# Reshaping a Nanobody Against a Bacterial Ryanodine Receptor

A tryptophan set in a helix, among acidic side chains and proline-bearing loops, was the most distinctive residue of the site examined here. The target was the ryanodine receptor Ryr from Marinilabiliales, possibly a single domain of it, and the binder was a 123-residue nanobody.

Target sequence: MNEKLDTKLIELIAEKIHEKWMQKRIEEGWTFGPERNDTKKQNPCLIPYRDLPDSEKEYDRASARETLDALHELGFQVIKRSDKHSKL

Starting nanobody: QVQLQESGGGLVQAGGSLRLSCAASGQTSNIFLMGWFRQAPGKEREFVALITMRGGSTYYADSVQGRFTISRDNAETTVYLQMNSLKPEDTAVYYCAAIVPVPGLHRDFDDYWGQGTQVTVSS

Co-folded model of the target and the binder:
């Protein structure tokens, strides 16, 4: 159970990492292009996460894992909210 | 290492249709994008159409949008270009291309090319 939840969490975070990278690139004037061209500000990875090759998704997954590991080393833990314990 | 084999080029009257095929072989499991570029005599090679191998999303040059359709065979690493409403200005050598991630380099790619197939559209 926890291993499946961790896998889902890693995938969700990896997608967010990619989305934020795209947002920053788009704000800087980058667009999708069939070939990487830094002079024209074009990159073929400016597409939705689901369309990326697995090798590219793995970079984002690795970043997600390292972030979670760092939180653990700093004395934090990540818990999925499954119940309402408080109100307000 | 990826090898690409185009087929389907030829001579066609303006307003006609052609269907190009490109079969990829070799190390095809890591292909990110496949598609088509073209080069007319005395001009630079230009982008025509691409498809993502994972999600099947398609991208087209403005000059062919609505007339050309790229697709792929899910069972094999083969892409097709359906070219409708052909015009004399579509006359070119059409090259299949495959875009592959460079191992160990984030967001960096190698490209592989076929030998090209001639499309001639007569007026």

Every structure and binding effect described here was computed rather than measured. Each mutant was made from the best design so far, called the parent sequence. Numbering ran sequentially along each chain, without an antibody scheme.

## Mutant 1: Position 106

For arginine in place of His106 in CDR3, predicted binding to the target was higher. The starting nanobody could not be placed reliably, whereas Arg106 lay against target Tyr59 and formed a salt bridge with target Asp60. A long, positive side chain probably suited this pairing of ring and acid. The substitution was kept.

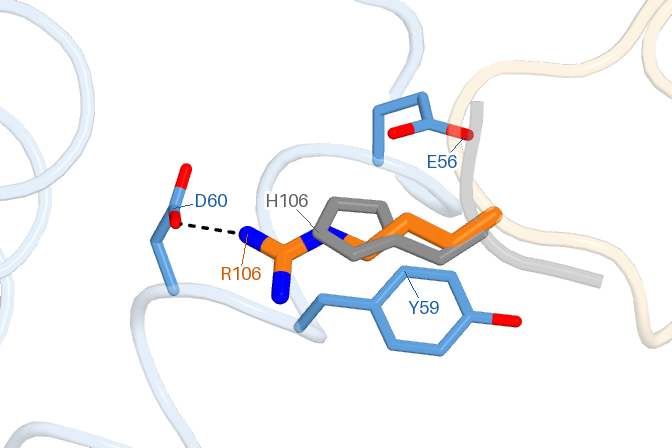
Arginine (orange) in place of His106 (gray), with target Glu56, Tyr59 and Asp60 (blue). Here and below, any dashes link polar atoms that lie close in one sampled model; some don't hold up in repeat predictions, and the text doesn't count them.

## Mutant 2: Position 52

Judged against the parent sequence, serine in place of Thr52 in CDR2 conferred essentially no change in predicted binding. Threonine had grazed target Asp51; serine packed against it and hydrogen-bonded to its side chain and backbone. Binder Leu33 also reached target Phe32. The extra contacts brought no evident benefit, and Thr52 stayed.

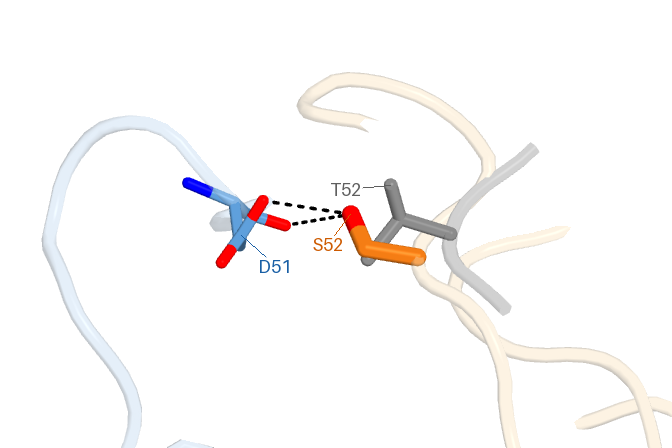
Serine in place of Thr52, with target Asp51.

## Mutant 3: Position 99

With asparagine in place of Ile99 in CDR3, modelled target engagement improved. Isoleucine had rested on target Pro34, while asparagine only brushed Pro34 and Pro44. Binder Leu33 gained packing against target Phe32, but had done so without benefit in mutant 2, so the contacts left the improvement unexplained. Asn99 was carried forward.

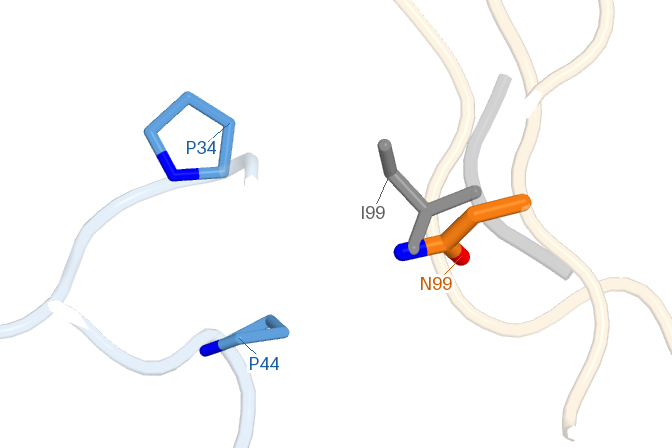
Asparagine in place of Ile99, with target Pro34 and Pro44.

## Mutant 4: Position 109

For tyrosine in place of Phe109 in CDR3, predicted binding was far lower. The ring still met target Pro44 and Cys45, and gained a hydrogen bond to target Glu56. However, binder Phe37, Pro101 and Arg107 lost contact with target Glu35, Pro53 and Asn43, respectively. Accommodating the hydroxyl may have shifted the wider interface. Phe109 stayed.

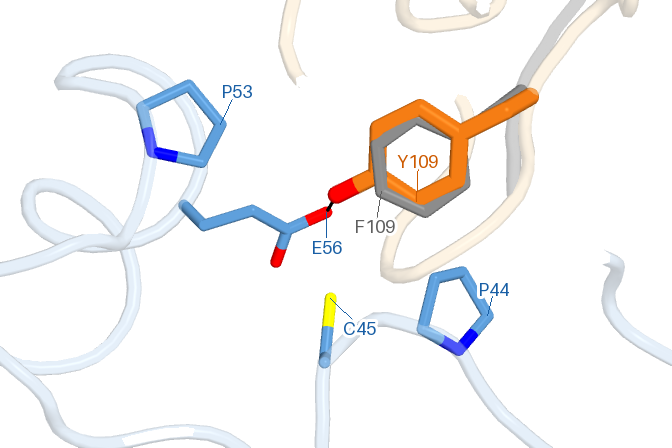
Tyrosine in place of Phe109, with target Pro44, Cys45, Pro53 and Glu56.

## Mutant 5: Positions 33, 50, 54 and 107

Judged against the parent sequence, aspartate in place of Leu33, methionine in place of Leu50, glutamate in place of Arg54 and isoleucine in place of Arg107 greatly diminished predicted binding. No reliable complex emerged.

In the parent sequence, these residues, spanning all three CDRs, had supplied packing on target Phe32 (Leu33), Pro34 (Leu50) and Trp21 and Cys45 (Arg107), plus a salt bridge to target Asp54 (Arg54). New acids facing a ring and another acid were plausible liabilities, though neither was tested alone. Nothing was kept.

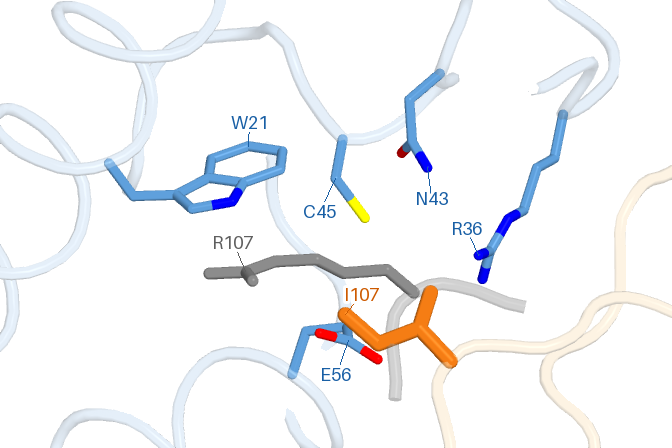
Isoleucine in place of Arg107, overlaid on the parent sequence's pose, with target Trp21, Arg36 and Cys45.

## Mutant 6: Positions 55, 99, 108 and 111

With threonine in place of Gly55, isoleucine in place of Asn99, phenylalanine in place of Asp108 and isoleucine in place of Asp111, modelled engagement improved. In CDR2, Thr55 packed against and hydrogen-bonded to target Asp51, which glycine had scarcely reached. In CDR3, the restored Ile99 regained target Pro34, Phe108 turned a glancing contact with target Arg36 into packing, and Ile111 lay against target Glu35 where like charges had been close.

Binder Arg54 traded its salt bridge for hydrogen bonds to the target backbone, binder Leu50 reached target Phe32, and framework Phe37 and Arg45 let go of target Glu35. Less repulsion and better packing probably helped, but the credit belonged to the group. All four substitutions were kept.

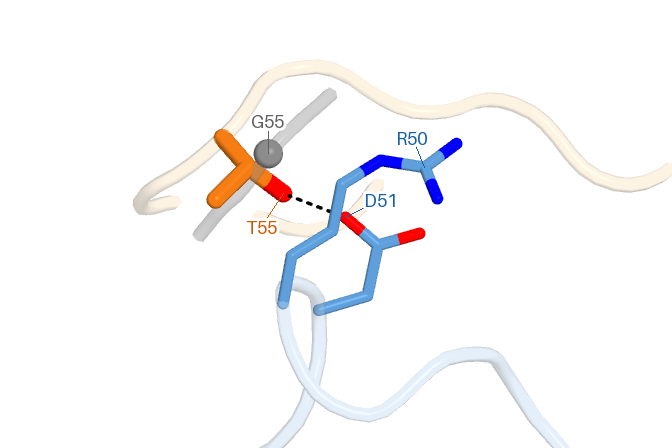
Threonine in place of Gly55, with target Arg50 and Asp51.

## Mutant 7: Positions 52, 54 and 102

For asparagine in place of Thr52, serine in place of Arg54 and isoleucine in place of Val102, predicted binding was higher. In CDR2, position 52 exchanged packing on target Asp51 for a hydrogen bond to its backbone. Removing Arg54 sacrificed hydrogen bonds to the backbone of target Arg50 and Leu52, but may have relieved repulsion from target Lys57.

Ser54 made no lasting contact, nor did either residue at CDR3 position 102. Binder Phe37 regained target Glu35, while binder Leu50 and Tyr59 lost contacts with target Phe32 and Asp51, respectively. The substitutions went forward together, their separate contributions unknown.

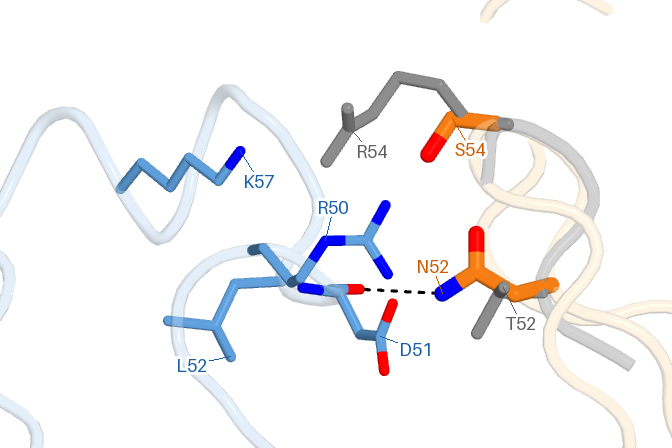
Serine in place of Arg54 and asparagine in place of Thr52, with target Arg50, Asp51, Leu52 and Lys57.

## Mutant 8: Positions 33, 55, 57 and 105

Judged against the parent sequence, alanine in place of Leu33, leucine in place of Thr55, glycine in place of Ser57 and valine in place of Leu105 sharply diminished predicted binding. The mutant could not be placed reliably and was dropped. It lacked the CDR2 hydroxyls suited to hydrogen bonding with target Asp51, and the CDR1 leucine that had met target Phe32. These losses probably mattered more than that of Leu105, which had only skimmed target Glu56 and Tyr59.

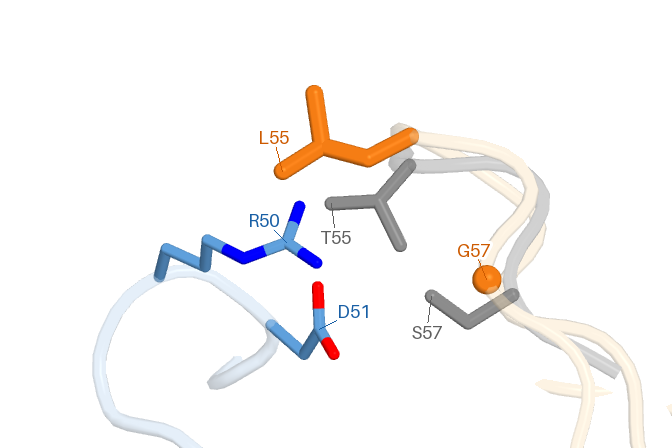
Leucine in place of Thr55 and glycine in place of Ser57, with target Arg50 and Asp51.

## Mutant 9: Positions 50, 52, 101 and 104

With isoleucine in place of Leu50, tyrosine in place of Asn52, lysine in place of Pro101 and threonine in place of Gly104, modelled engagement was greatly reduced. The original CDR2 and CDR3 residues had contacted target Pro34, Asp51, Pro53 and, faintly, Tyr59, respectively. Added bulk or altered loop shape might have interfered, but no dependable structure emerged to show how. The parent sequence stood.

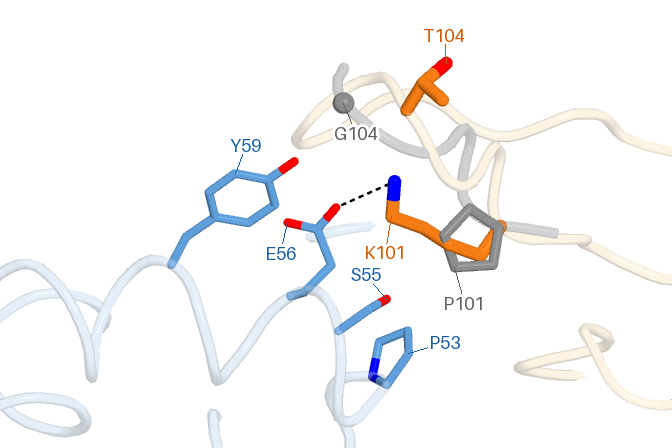
Lysine in place of Pro101 and threonine in place of Gly104, with target Pro53, Ser55, Glu56 and Tyr59.

## Mutant 10: Position 108

For tyrosine in place of Phe108 in CDR3, predicted binding was about steady. Either ring lay against target Arg36, suggesting that an aromatic face suited this cation and the hydroxyl added little. Phe108 was retained.

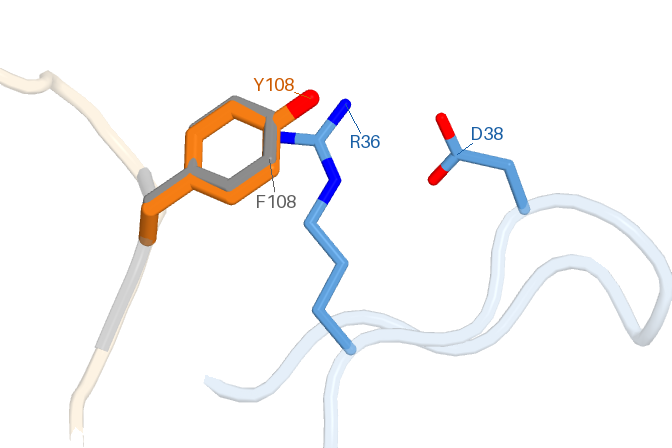
Tyrosine in place of Phe108, with target Arg36 and Asp38.

## Mutant 11: Positions 57, 107, 108 and 109

Judged against the parent sequence, threonine in place of Ser57, histidine in place of Arg107, tryptophan in place of Phe108 and leucine in place of Phe109 conferred much weaker predicted binding. In CDR2, Thr57 lost the hydrogen bond to target Asp51. In CDR3, His107 and Trp108 preserved their predecessors' contacts, but Leu109 held only target Pro44, losing Cys45 and Glu56. Target Glu35 exchanged packing with binder Phe37 for a salt bridge with binder Arg45. Thinner packing possibly contributed, and the set was discarded.

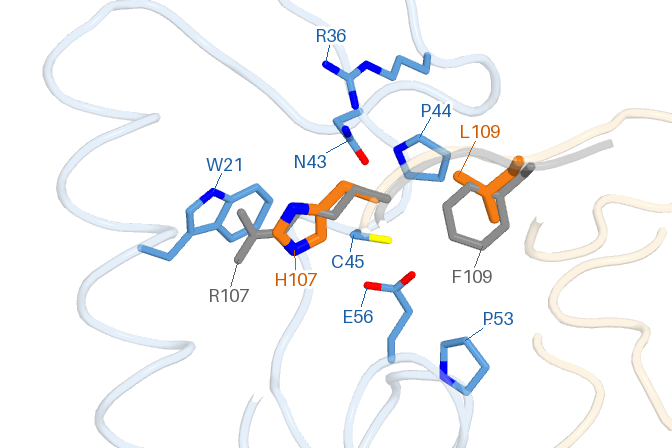
Histidine in place of Arg107 and leucine in place of Phe109, with target Trp21, Pro44, Cys45 and Glu56.

## Mutant 12: Positions 32, 55 and 107

With tyrosine in place of Phe32, tyrosine in place of Thr55 and leucine in place of Arg107, modelled engagement fell steeply. Tyr32 in CDR1 kept its packing and added target Pro44, including a hydrogen bond to its backbone. Tyr55 in CDR2 leaned on target Asp51 but switched its hydrogen bond to target Lys57, while Leu107 in CDR3 retained arginine's contacts. The contacts did not readily explain so large a fall. None of the substitutions was adopted.

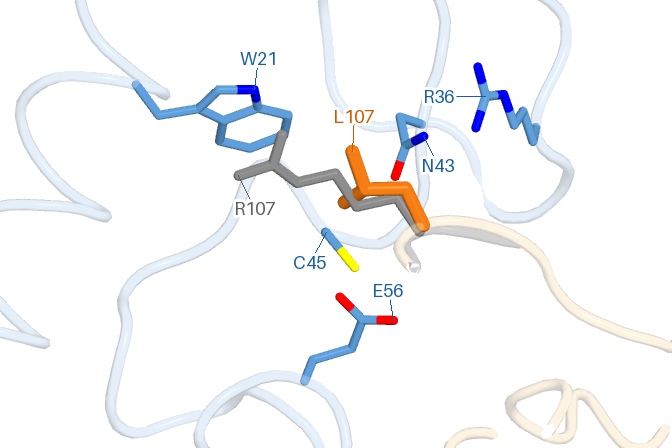
Leucine in place of Arg107, with target Trp21, Arg36, Cys45 and Glu56.

## Mutant 13: Positions 33, 59 and 107

For threonine in place of Leu33, leucine in place of Tyr59 and glutamine in place of Arg107, predicted binding was far lower. Binder Leu33 and Tyr59, in CDR1 and CDR2, had both covered target Phe32, and Arg107 had lain against target Trp21. Smaller side chains may have left these rings poorly covered, although the mutant gave no trustworthy arrangement to inspect. It was set aside.

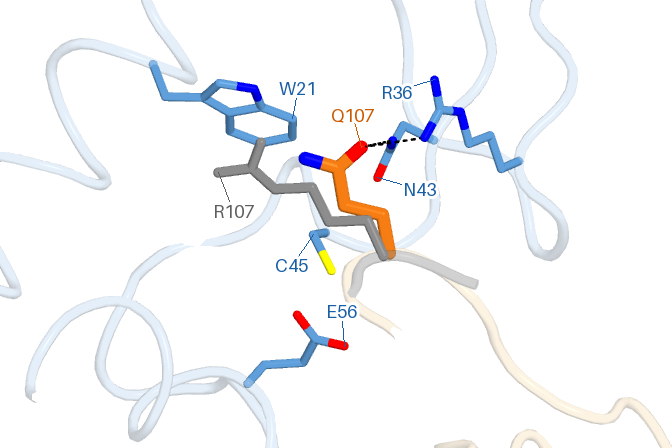
Glutamine in place of Arg107, with target Trp21, Arg36, Cys45 and Glu56.

## Mutant 14: Position 59

Judged against the parent sequence, phenylalanine in place of Tyr59 in CDR2 conferred no appreciable change in predicted binding. Both rings rested on target Phe32 and Ile47, so the hydroxyl appeared dispensable. The binder kept Tyr59.

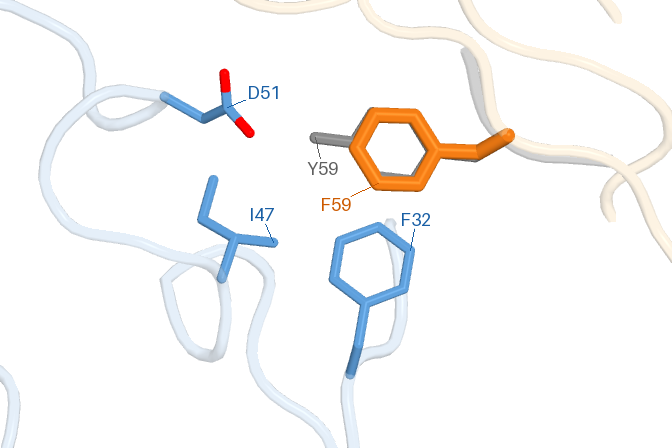
Phenylalanine in place of binder Tyr59, with target Phe32, Ile47 and Asp51.

## Mutant 15: Position 107

With isoleucine in place of Arg107 in CDR3, modelled engagement was greatly reduced. Packing on target Cys45 and a hydrogen bond from the binder backbone to target Glu56 survived. Packing on target Trp21 and the corresponding hydrogen bond to target Arg36 did not, and binder Phe37 lost target Glu35.

Arginine's combination of reach and positive charge probably suited the tryptophan ring. That would also fit the histidine, leucine and glutamine mutants, although those carried other substitutions. Arg107 stayed.

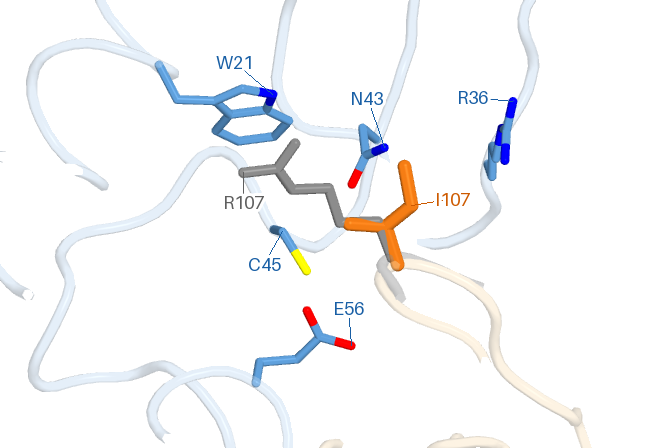
Isoleucine in place of Arg107, with target Trp21, Arg36, Cys45 and Glu56.

## Mutant 16: Position 32

For valine in place of Phe32 in CDR1, predicted binding was much lower. The ring had spanned target Ile47 and Pro53, whereas valine reached only the proline. Despite some new contacts elsewhere, binder Phe47 and Leu50 lost target Pro34, and binder Phe37 lost target Glu35. The smaller side chain apparently changed how the nanobody sat, and it was not kept.

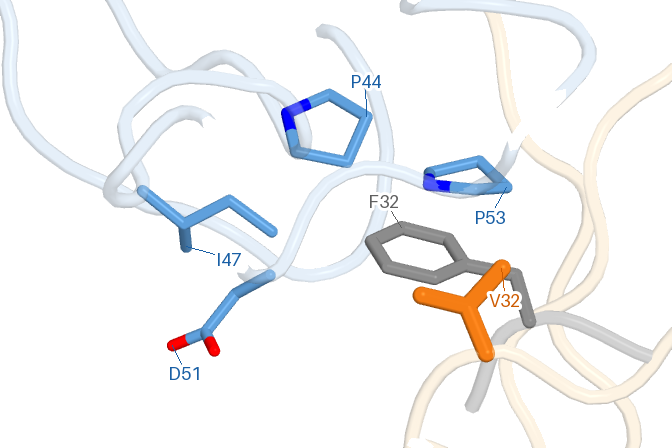
Valine in place of binder Phe32, with target Pro44, Ile47, Asp51 and Pro53.

## Mutant 17: Position 104

Judged against the parent sequence, proline in place of Gly104 in CDR3 greatly diminished predicted binding. A faint contact with target Tyr59 became a hydrogen bond from the binder backbone, which did not explain the loss. The loop may have needed glycine's conformational freedom, consistent with the threonine in mutant 9. Gly104 remained.

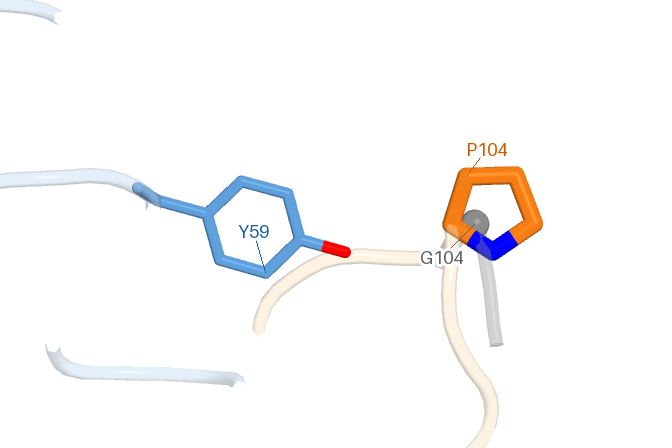
Proline in place of Gly104, with target Tyr59.

## The final design and the target's preferences

Mutant 7 was the best design overall, with a confidently modelled interface and far better predicted binding than the start. It differed from the start by Asn52, Ser54, Thr55, Ile102, Arg106, Phe108 and Ile111.

Final sequence: QVQLQESGGGLVQAGGSLRLSCAASGQTSNIFLMGWFRQAPGKEREFVALINMSTGSTYYADSVQGRFTISRDNAETTVYLQMNSLKPEDTAVYYCAAIVPIPGLRRFFDIYWGQGTQVTVSS

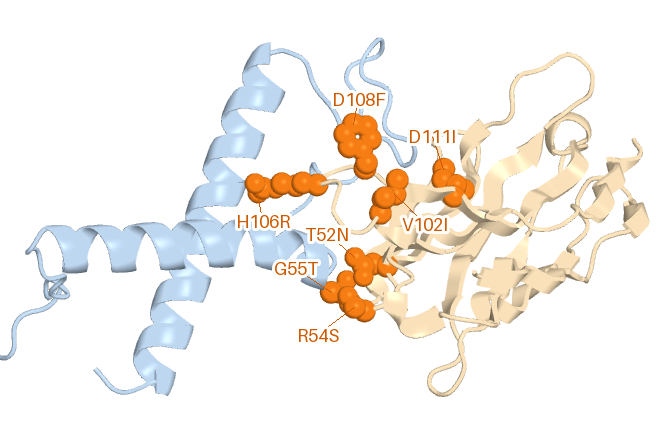
The final complex, with the target pale blue, the binder pale orange and side chains differing from the start as orange spheres.

In CDR3, the predictions favored arginine at 106 against target Tyr59 and Asp60, arginine at 107 against target Trp21 and Cys45, and phenylalanine at 109 against target Pro44, Cys45 and Glu56. In CDR1, they favored phenylalanine at 32 across target Ile47 and Pro53. Phenylalanine and tyrosine served about equally at binder positions 59 and 108.

With less certainty, because the substitutions came in groups, they favored small polar side chains at binder positions 52, 55 and 57 around target Asp51, and nonpolar ones at 33 and 111. Binder Phe37, Phe47, Leu50 and Ile99 gathered around target Pro34, while binder Pro101 met target Pro53.

The predictions argued against replacing Arg107, shrinking binder Phe32, adding a hydroxyl to Phe109 or stiffening Gly104. An added hydrogen bond was not by itself a sign of better predicted binding.